Tuning a nanobody against an archaeal AsnC/Lrp protein

The target is an archaeal protein containing the ligand binding domain of an AsnC/Lrp transcription regulator.

Target sequence: MPTAYFLLNVAINHEVEVIDKVKQILTQQQSIDFEIQGVYGVYDIIIKITADSDDNIRHLALDKIKSIINIQSAITMMVNDN

Starting nanobody, numbered sequentially along the chain: QVQLVESGGGSVQAGGSLRLSCVASGDVDSIGTVGWFRQAPGKEREGVAALFLYSGSTYYADSVKGRFTVSLDNAKNTVYLQMNSLKPEDTALYYCAAEDRYYYSSSGGKGYAYWGQGTQVTVSA

All structures and binding effects described here are computed predictions, not measurements.

The first trial makes two swaps in the binder, Ser55Arg in CDR2 and Ser106Thr in CDR3. Predicted binding to the target is reduced. Neither the starting design nor the variant can be placed reliably on the target, so no contact explains the loss. The starting design remains the running best.

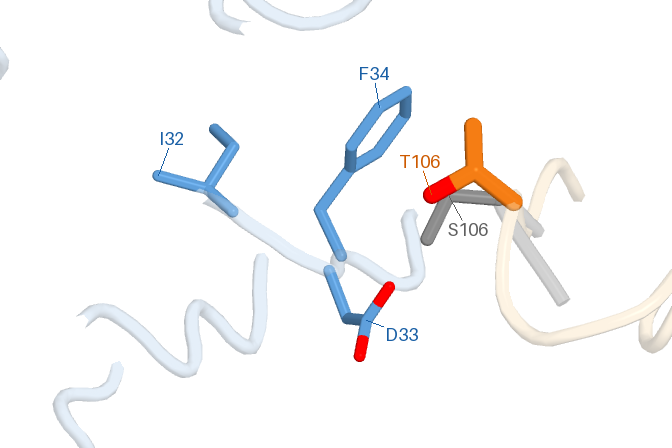
Ser106Thr beside target Ile32, Asp33 and Phe34, with the old side chain gray, the new one orange and target residues blue. In every panel, a dashed line is a polar contact in that particular model; some don't hold up in repeat predictions, and the text doesn't count them.

The second trial pairs Gly32Ser in CDR1 with Tyr104His in CDR3. The expected result is a loss in affinity. One swap adds a side chain and the other brings a smaller, more polar ring, but without a dependable structure neither can be tied to the result.

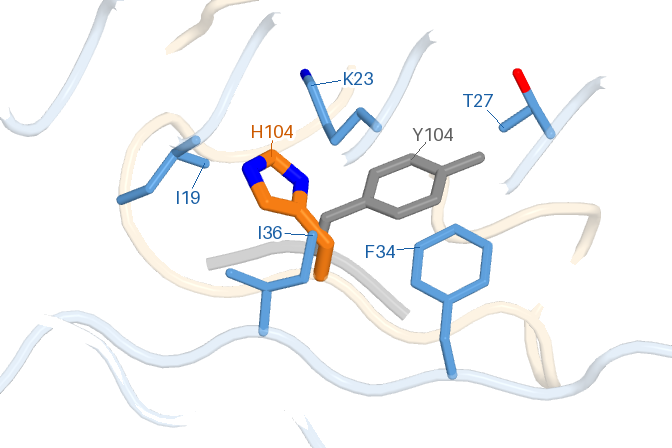
Tyr104His near target Ile19, Lys23, Thr27, Phe34 and Ile36.

With Gly32Asp, Tyr54His and Ser105Leu, one in each CDR, the binder is predicted to bind less tightly. Its placement is still uncertain, and the effects of the three swaps cannot be separated.

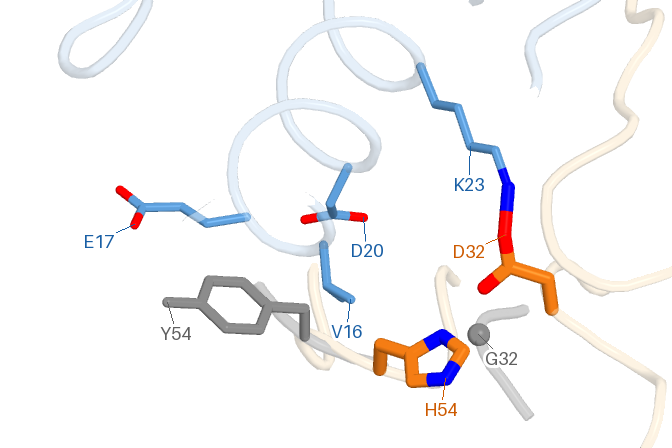
Tyr54His and Gly32Asp near target Val16, Glu17, Asp20 and Lys23.

Against the running best, the Ser55Asp variant ranks lower for predicted binding. A neutral hydroxyl gives way to a negative charge, which may be unwelcome here, though there are no trustworthy contacts to show why.

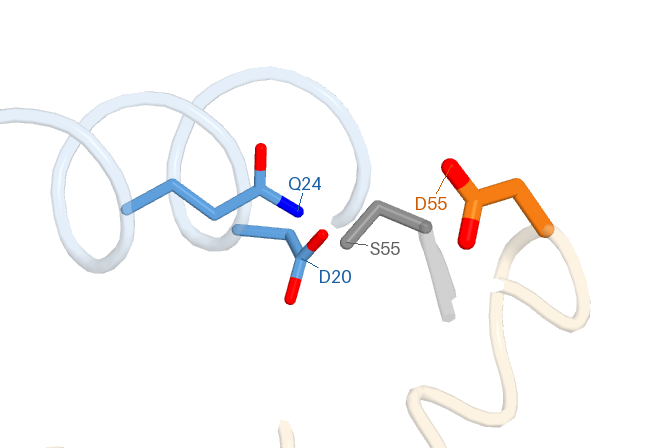
Ser55Asp beside target Asp20 and Gln24.

The next trial makes the CDR3 swap Glu99Gln. Predicted binding improves greatly, and the variant becomes the running best. The binder now takes a well-defined position on the target, yet its Gln99 makes no lasting contact there. Replacing the acid with an amide may act indirectly, perhaps through the shape of the loop, but the contacts do not explain the gain.

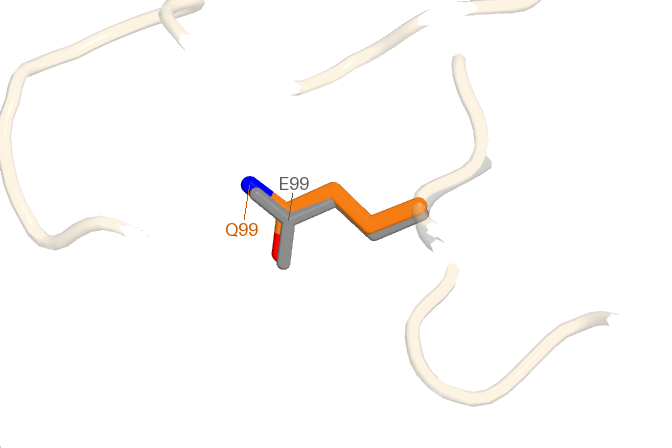
Glu99Gln, with no target residue near enough to be drawn.

For Gly32Gln with Tyr54Lys, the prediction is a large loss in affinity. In the running best, binder Gly32 grazes target Lys23, while binder Tyr54 lies against Val16, Glu17 and Asp20 of the target helix. The variant has no reliable placement. Lysine might seem a match for those two acids, but losing the ring, crowding position 32, or both may outweigh any attraction.

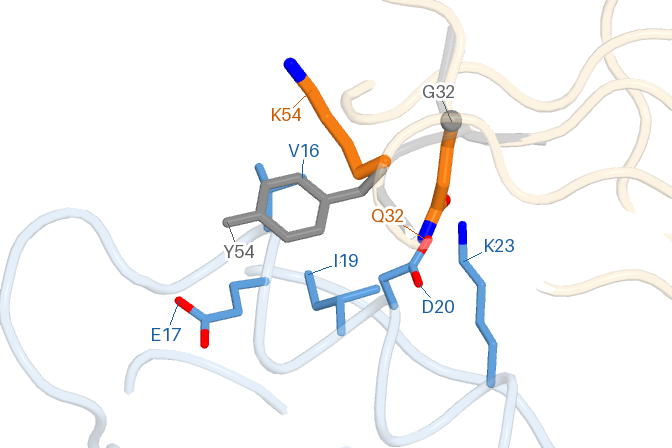
Tyr54Lys and Gly32Gln laid onto the earlier design's pose, near target Val16, Glu17, Asp20 and Lys23.

With Tyr59Ile in CDR2, the binder is predicted to bind more tightly. The tyrosine only brushes target Thr27, whereas isoleucine packs against it. A compact, branched hydrocarbon plausibly fits the threonine's methyl group better than a long aromatic side chain does. The swap is carried forward.

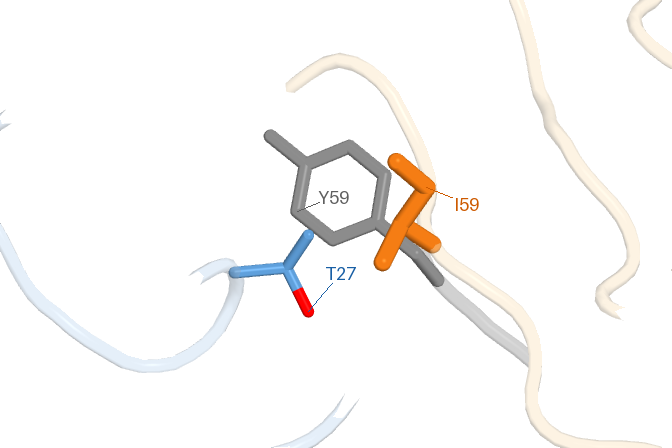
Tyr59Ile beside target Thr27.

A variant combining Tyr54Phe, Arg101Lys and Gly109Ser ranks above the running best for predicted binding, and all three swaps are kept. Binder Phe54 retains the ring's packing on target Glu17 and Asp20, and its backbone gains a hydrogen bond to Asp20. In CDR3, Lys101 rests on target Val16 just as the arginine does, and position 109 has no steady contact before or after. The new hydrogen bond may contribute, but no single swap can be credited.

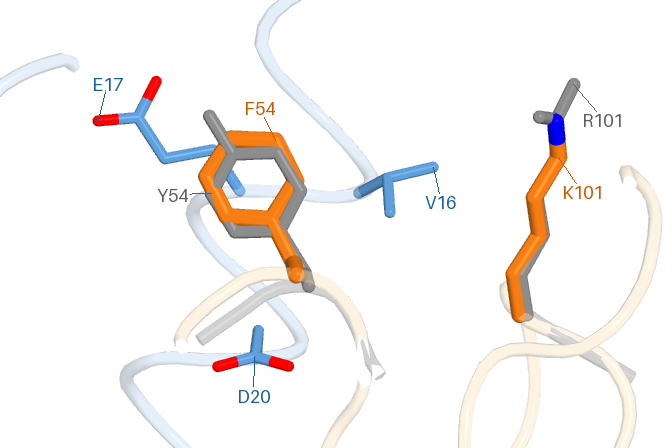
Tyr54Phe and Arg101Lys near target Val16, Glu17 and Asp20.

Gly32Ser is now tried alone. Predicted binding falls sharply. The glycine sits at the edge of contact with target Asp20 and Lys23. Serine forms a hydrogen bond to that lysine, but the backbone bond from binder Phe54 to target Asp20 disappears. Even a small side chain here probably disturbs the seating of the neighboring loop, so a new hydrogen bond need not be a net gain.

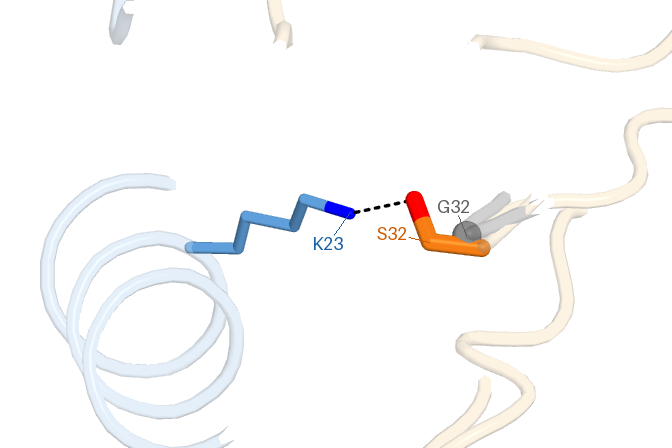
Gly32Ser beside target Lys23.

The next trial combines Gln99Glu, which restores the starting residue, with Tyr103Arg. The expected result is a gain in affinity, and both swaps enter the running best. Binder position 99 still has no lasting target contact. Binder Tyr103 packs on target Glu35 and hydrogen bonds to it, whereas Arg103 lies against target Gln37, with no salt bridge to Glu35.

Elsewhere, binder Phe52 loses its packing on target Thr27, and binder Ser55 and Tyr102 lose backbone hydrogen bonds to target Asp20 and Gln37, respectively. These contacts do not account for the improvement. The result does suggest that glutamine at 99, valuable earlier, is not required in this changed setting.

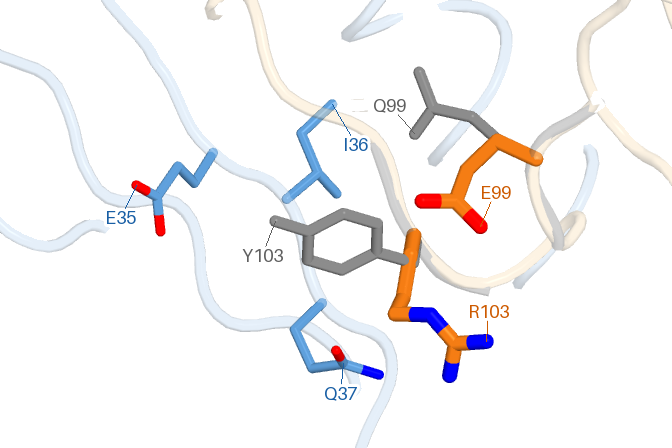
Tyr103Arg and Gln99Glu, shown with target Glu35, Ile36 and Gln37.

With Ser106Thr alone, the binder is predicted to bind far less tightly. Binder Ser106 nestles against Asp33 and Phe34 of a target strand, bonding to the Phe34 backbone through both its own backbone and its hydroxyl. Threonine keeps these bonds and trades the packing on Asp33 for a hydrogen bond. Farther off, the backbone of binder Ser55 regains its bond to target Asp20, while that of binder Gly32 loses one to target Lys23. The extra methyl group may shift a close fit, although the contacts hardly explain so large a loss.

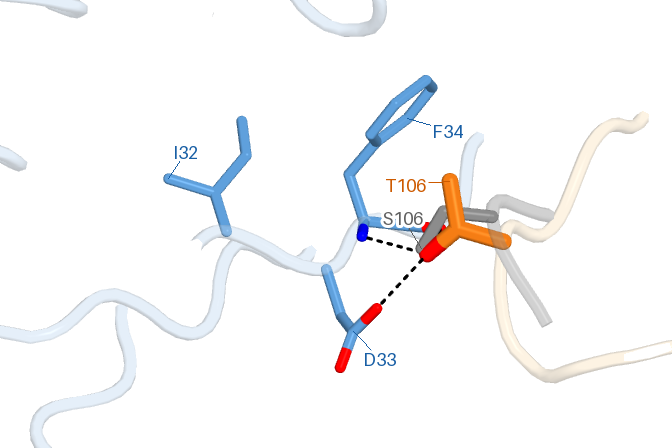
Ser106Thr next to target Ile32, Asp33 and Phe34.

The variant carrying Ser57Leu, Ser105Ile and Ser106Tyr ranks far below the running best for predicted binding. Beforehand, binder Ser57 packs on and hydrogen bonds to target Gln24, binder Ser105 skims target Phe34 and Glu35, and binder Ser106 grips the strand. Afterward, no dependable complex emerges. Bulky replacements probably cost both room and hydrogen bonds, though their separate shares are unknown.

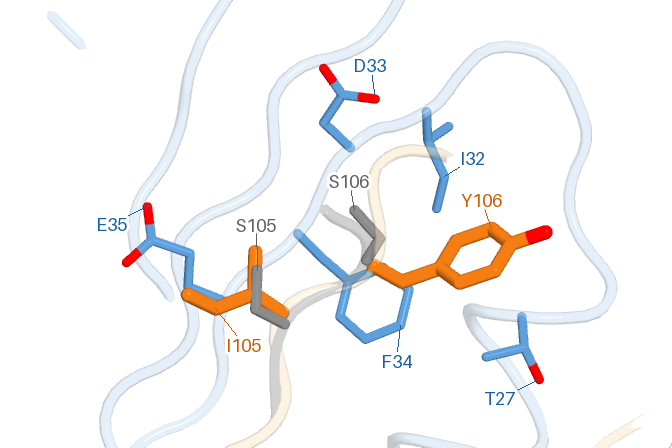
Ser106Tyr and Ser105Ile near target Thr27, Asp33, Phe34 and Glu35.

After Lys101Pro and Tyr102Phe, predicted binding is greatly reduced. In the running best, both binder residues touch target Val16, and Tyr102 also packs on target Ile19 and Gly38, pairing backbone to backbone with Gly38. The variant cannot be placed with confidence. Proline restricts the backbone and may pull its neighbor out of that pairing, but the missing tyrosine hydroxyl could also matter.

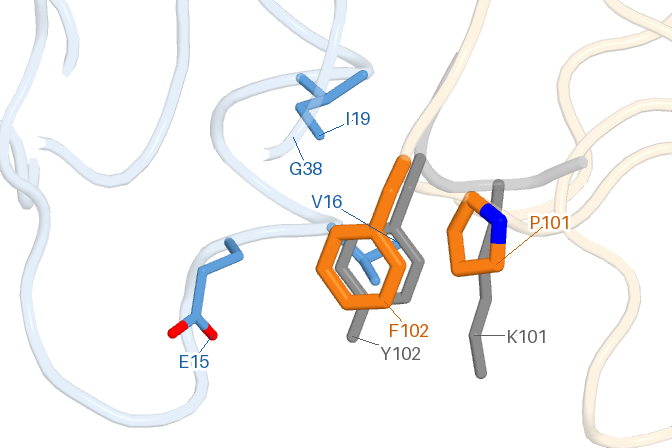
Tyr102Phe and Lys101Pro near target Glu15, Val16, Ile19 and Gly38.

For Phe54Leu with Ile59Val, the prediction is a loss in affinity. Binder Leu54 still covers target Val16, Glu17 and Asp20 but lacks the backbone bond to Asp20, and the shorter Val59 scarcely reaches target Thr27. Binder Phe52 gains packing on that threonine while binder Tyr104 loses it, and binder Gly32 loses its bond to target Lys23. Together, the smaller side chains seem to fit the helix less well.

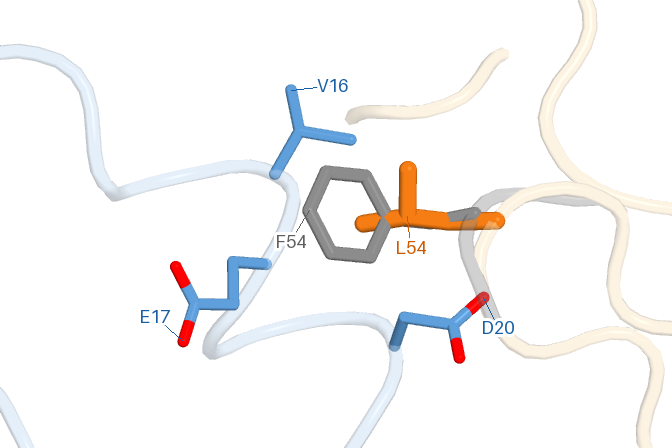
Phe54Leu beside target Val16, Glu17 and Asp20.

With Tyr102Val, the binder is expected to bind less tightly. Valine preserves the backbone pairing with target Gly38 and the contact with target Ile19, but no longer packs on Val16 or Gly38. Its neighbors rearrange: binder Glu99 forms a salt bridge with target Lys23, and binder Tyr104 leaves that lysine to pack on and hydrogen bond to target Glu35. Binder Gly32 and Arg103 lose their respective contacts with target Lys23 and Gln37. The new polar interactions apparently do not make up for the ring's reach.

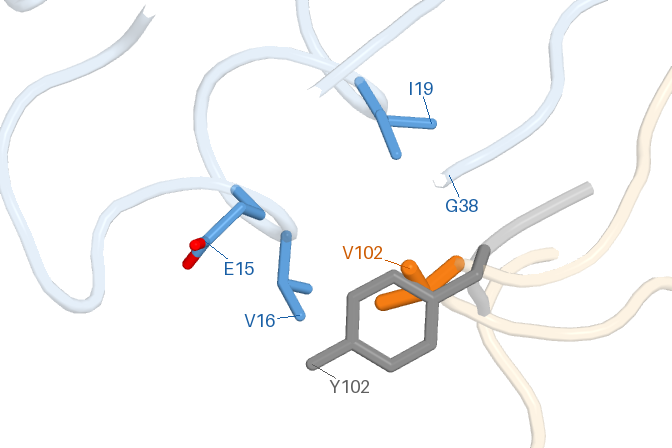
Tyr102Val near target Glu15, Val16, Ile19 and Gly38.

A variant with Phe52Trp, Tyr102Met and Arg103Glu ranks far lower than the running best for predicted binding. Before the swaps, binder Phe52 rests on target Lys23 and Gln24, binder Tyr102 spans helix and strand, and binder Arg103 meets target Gln37. Afterward, the binding geometry is uncertain. A larger ring at 52, a lost ring at 102 and an added negative charge near an acidic surface could each contribute.

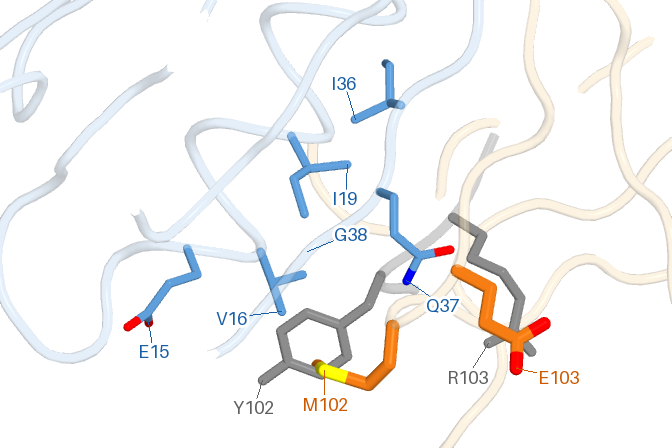
Tyr102Met and Arg103Glu laid onto the earlier design's pose, near target Val16, Ile19, Gln37 and Gly38.

The best design overall comes from the trial of Gln99Glu and Tyr103Arg. It differs from the start by Tyr54Phe, Tyr59Ile, Arg101Lys, Tyr103Arg and Gly109Ser. Its predicted binding is far better, and its interface is modelled with confidence.

Final sequence: QVQLVESGGGSVQAGGSLRLSCVASGDVDSIGTVGWFRQAPGKEREGVAALFLFSGSTIYADSVKGRFTVSLDNAKNTVYLQMNSLKPEDTALYYCAAEDKYRYSSSGSKGYAYWGQGTQVTVSA

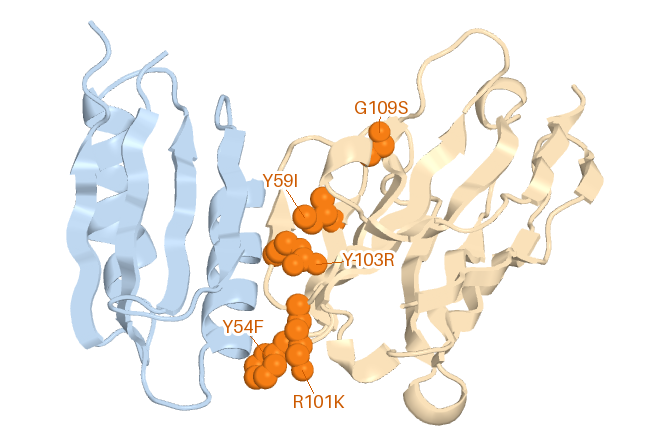
The whole final complex, with the target pale blue, the binder pale orange and side chains that differ from the start as orange spheres.

The predictions favor a binder that holds both the target's helix and its strand. Along the helix, they favor phenylalanine at binder position 54, over target Val16, Glu17 and Asp20, and isoleucine at 59, against target Thr27. Binder Phe52 adds packing, while small residues supply hydrogen bonds: Gly32 and Thr33 to target Lys23, Ser55 to target Asp20 and Gln24, and Ser57 to target Gln24.

Along the strand, the favored design pairs the backbones of binder Tyr102, Tyr104 and Ser106 with target Gly38, Ile36 and Phe34, respectively. Both tyrosines also reach the helix, and the long side chains of binder Lys101 and Arg103 rest on target Val16 and Gln37. The predictions argue most clearly against adding a side chain at binder position 32 or enlarging Ser106. They also disfavor aspartate at 55, valine at 102, and trimming 54 and 59 together.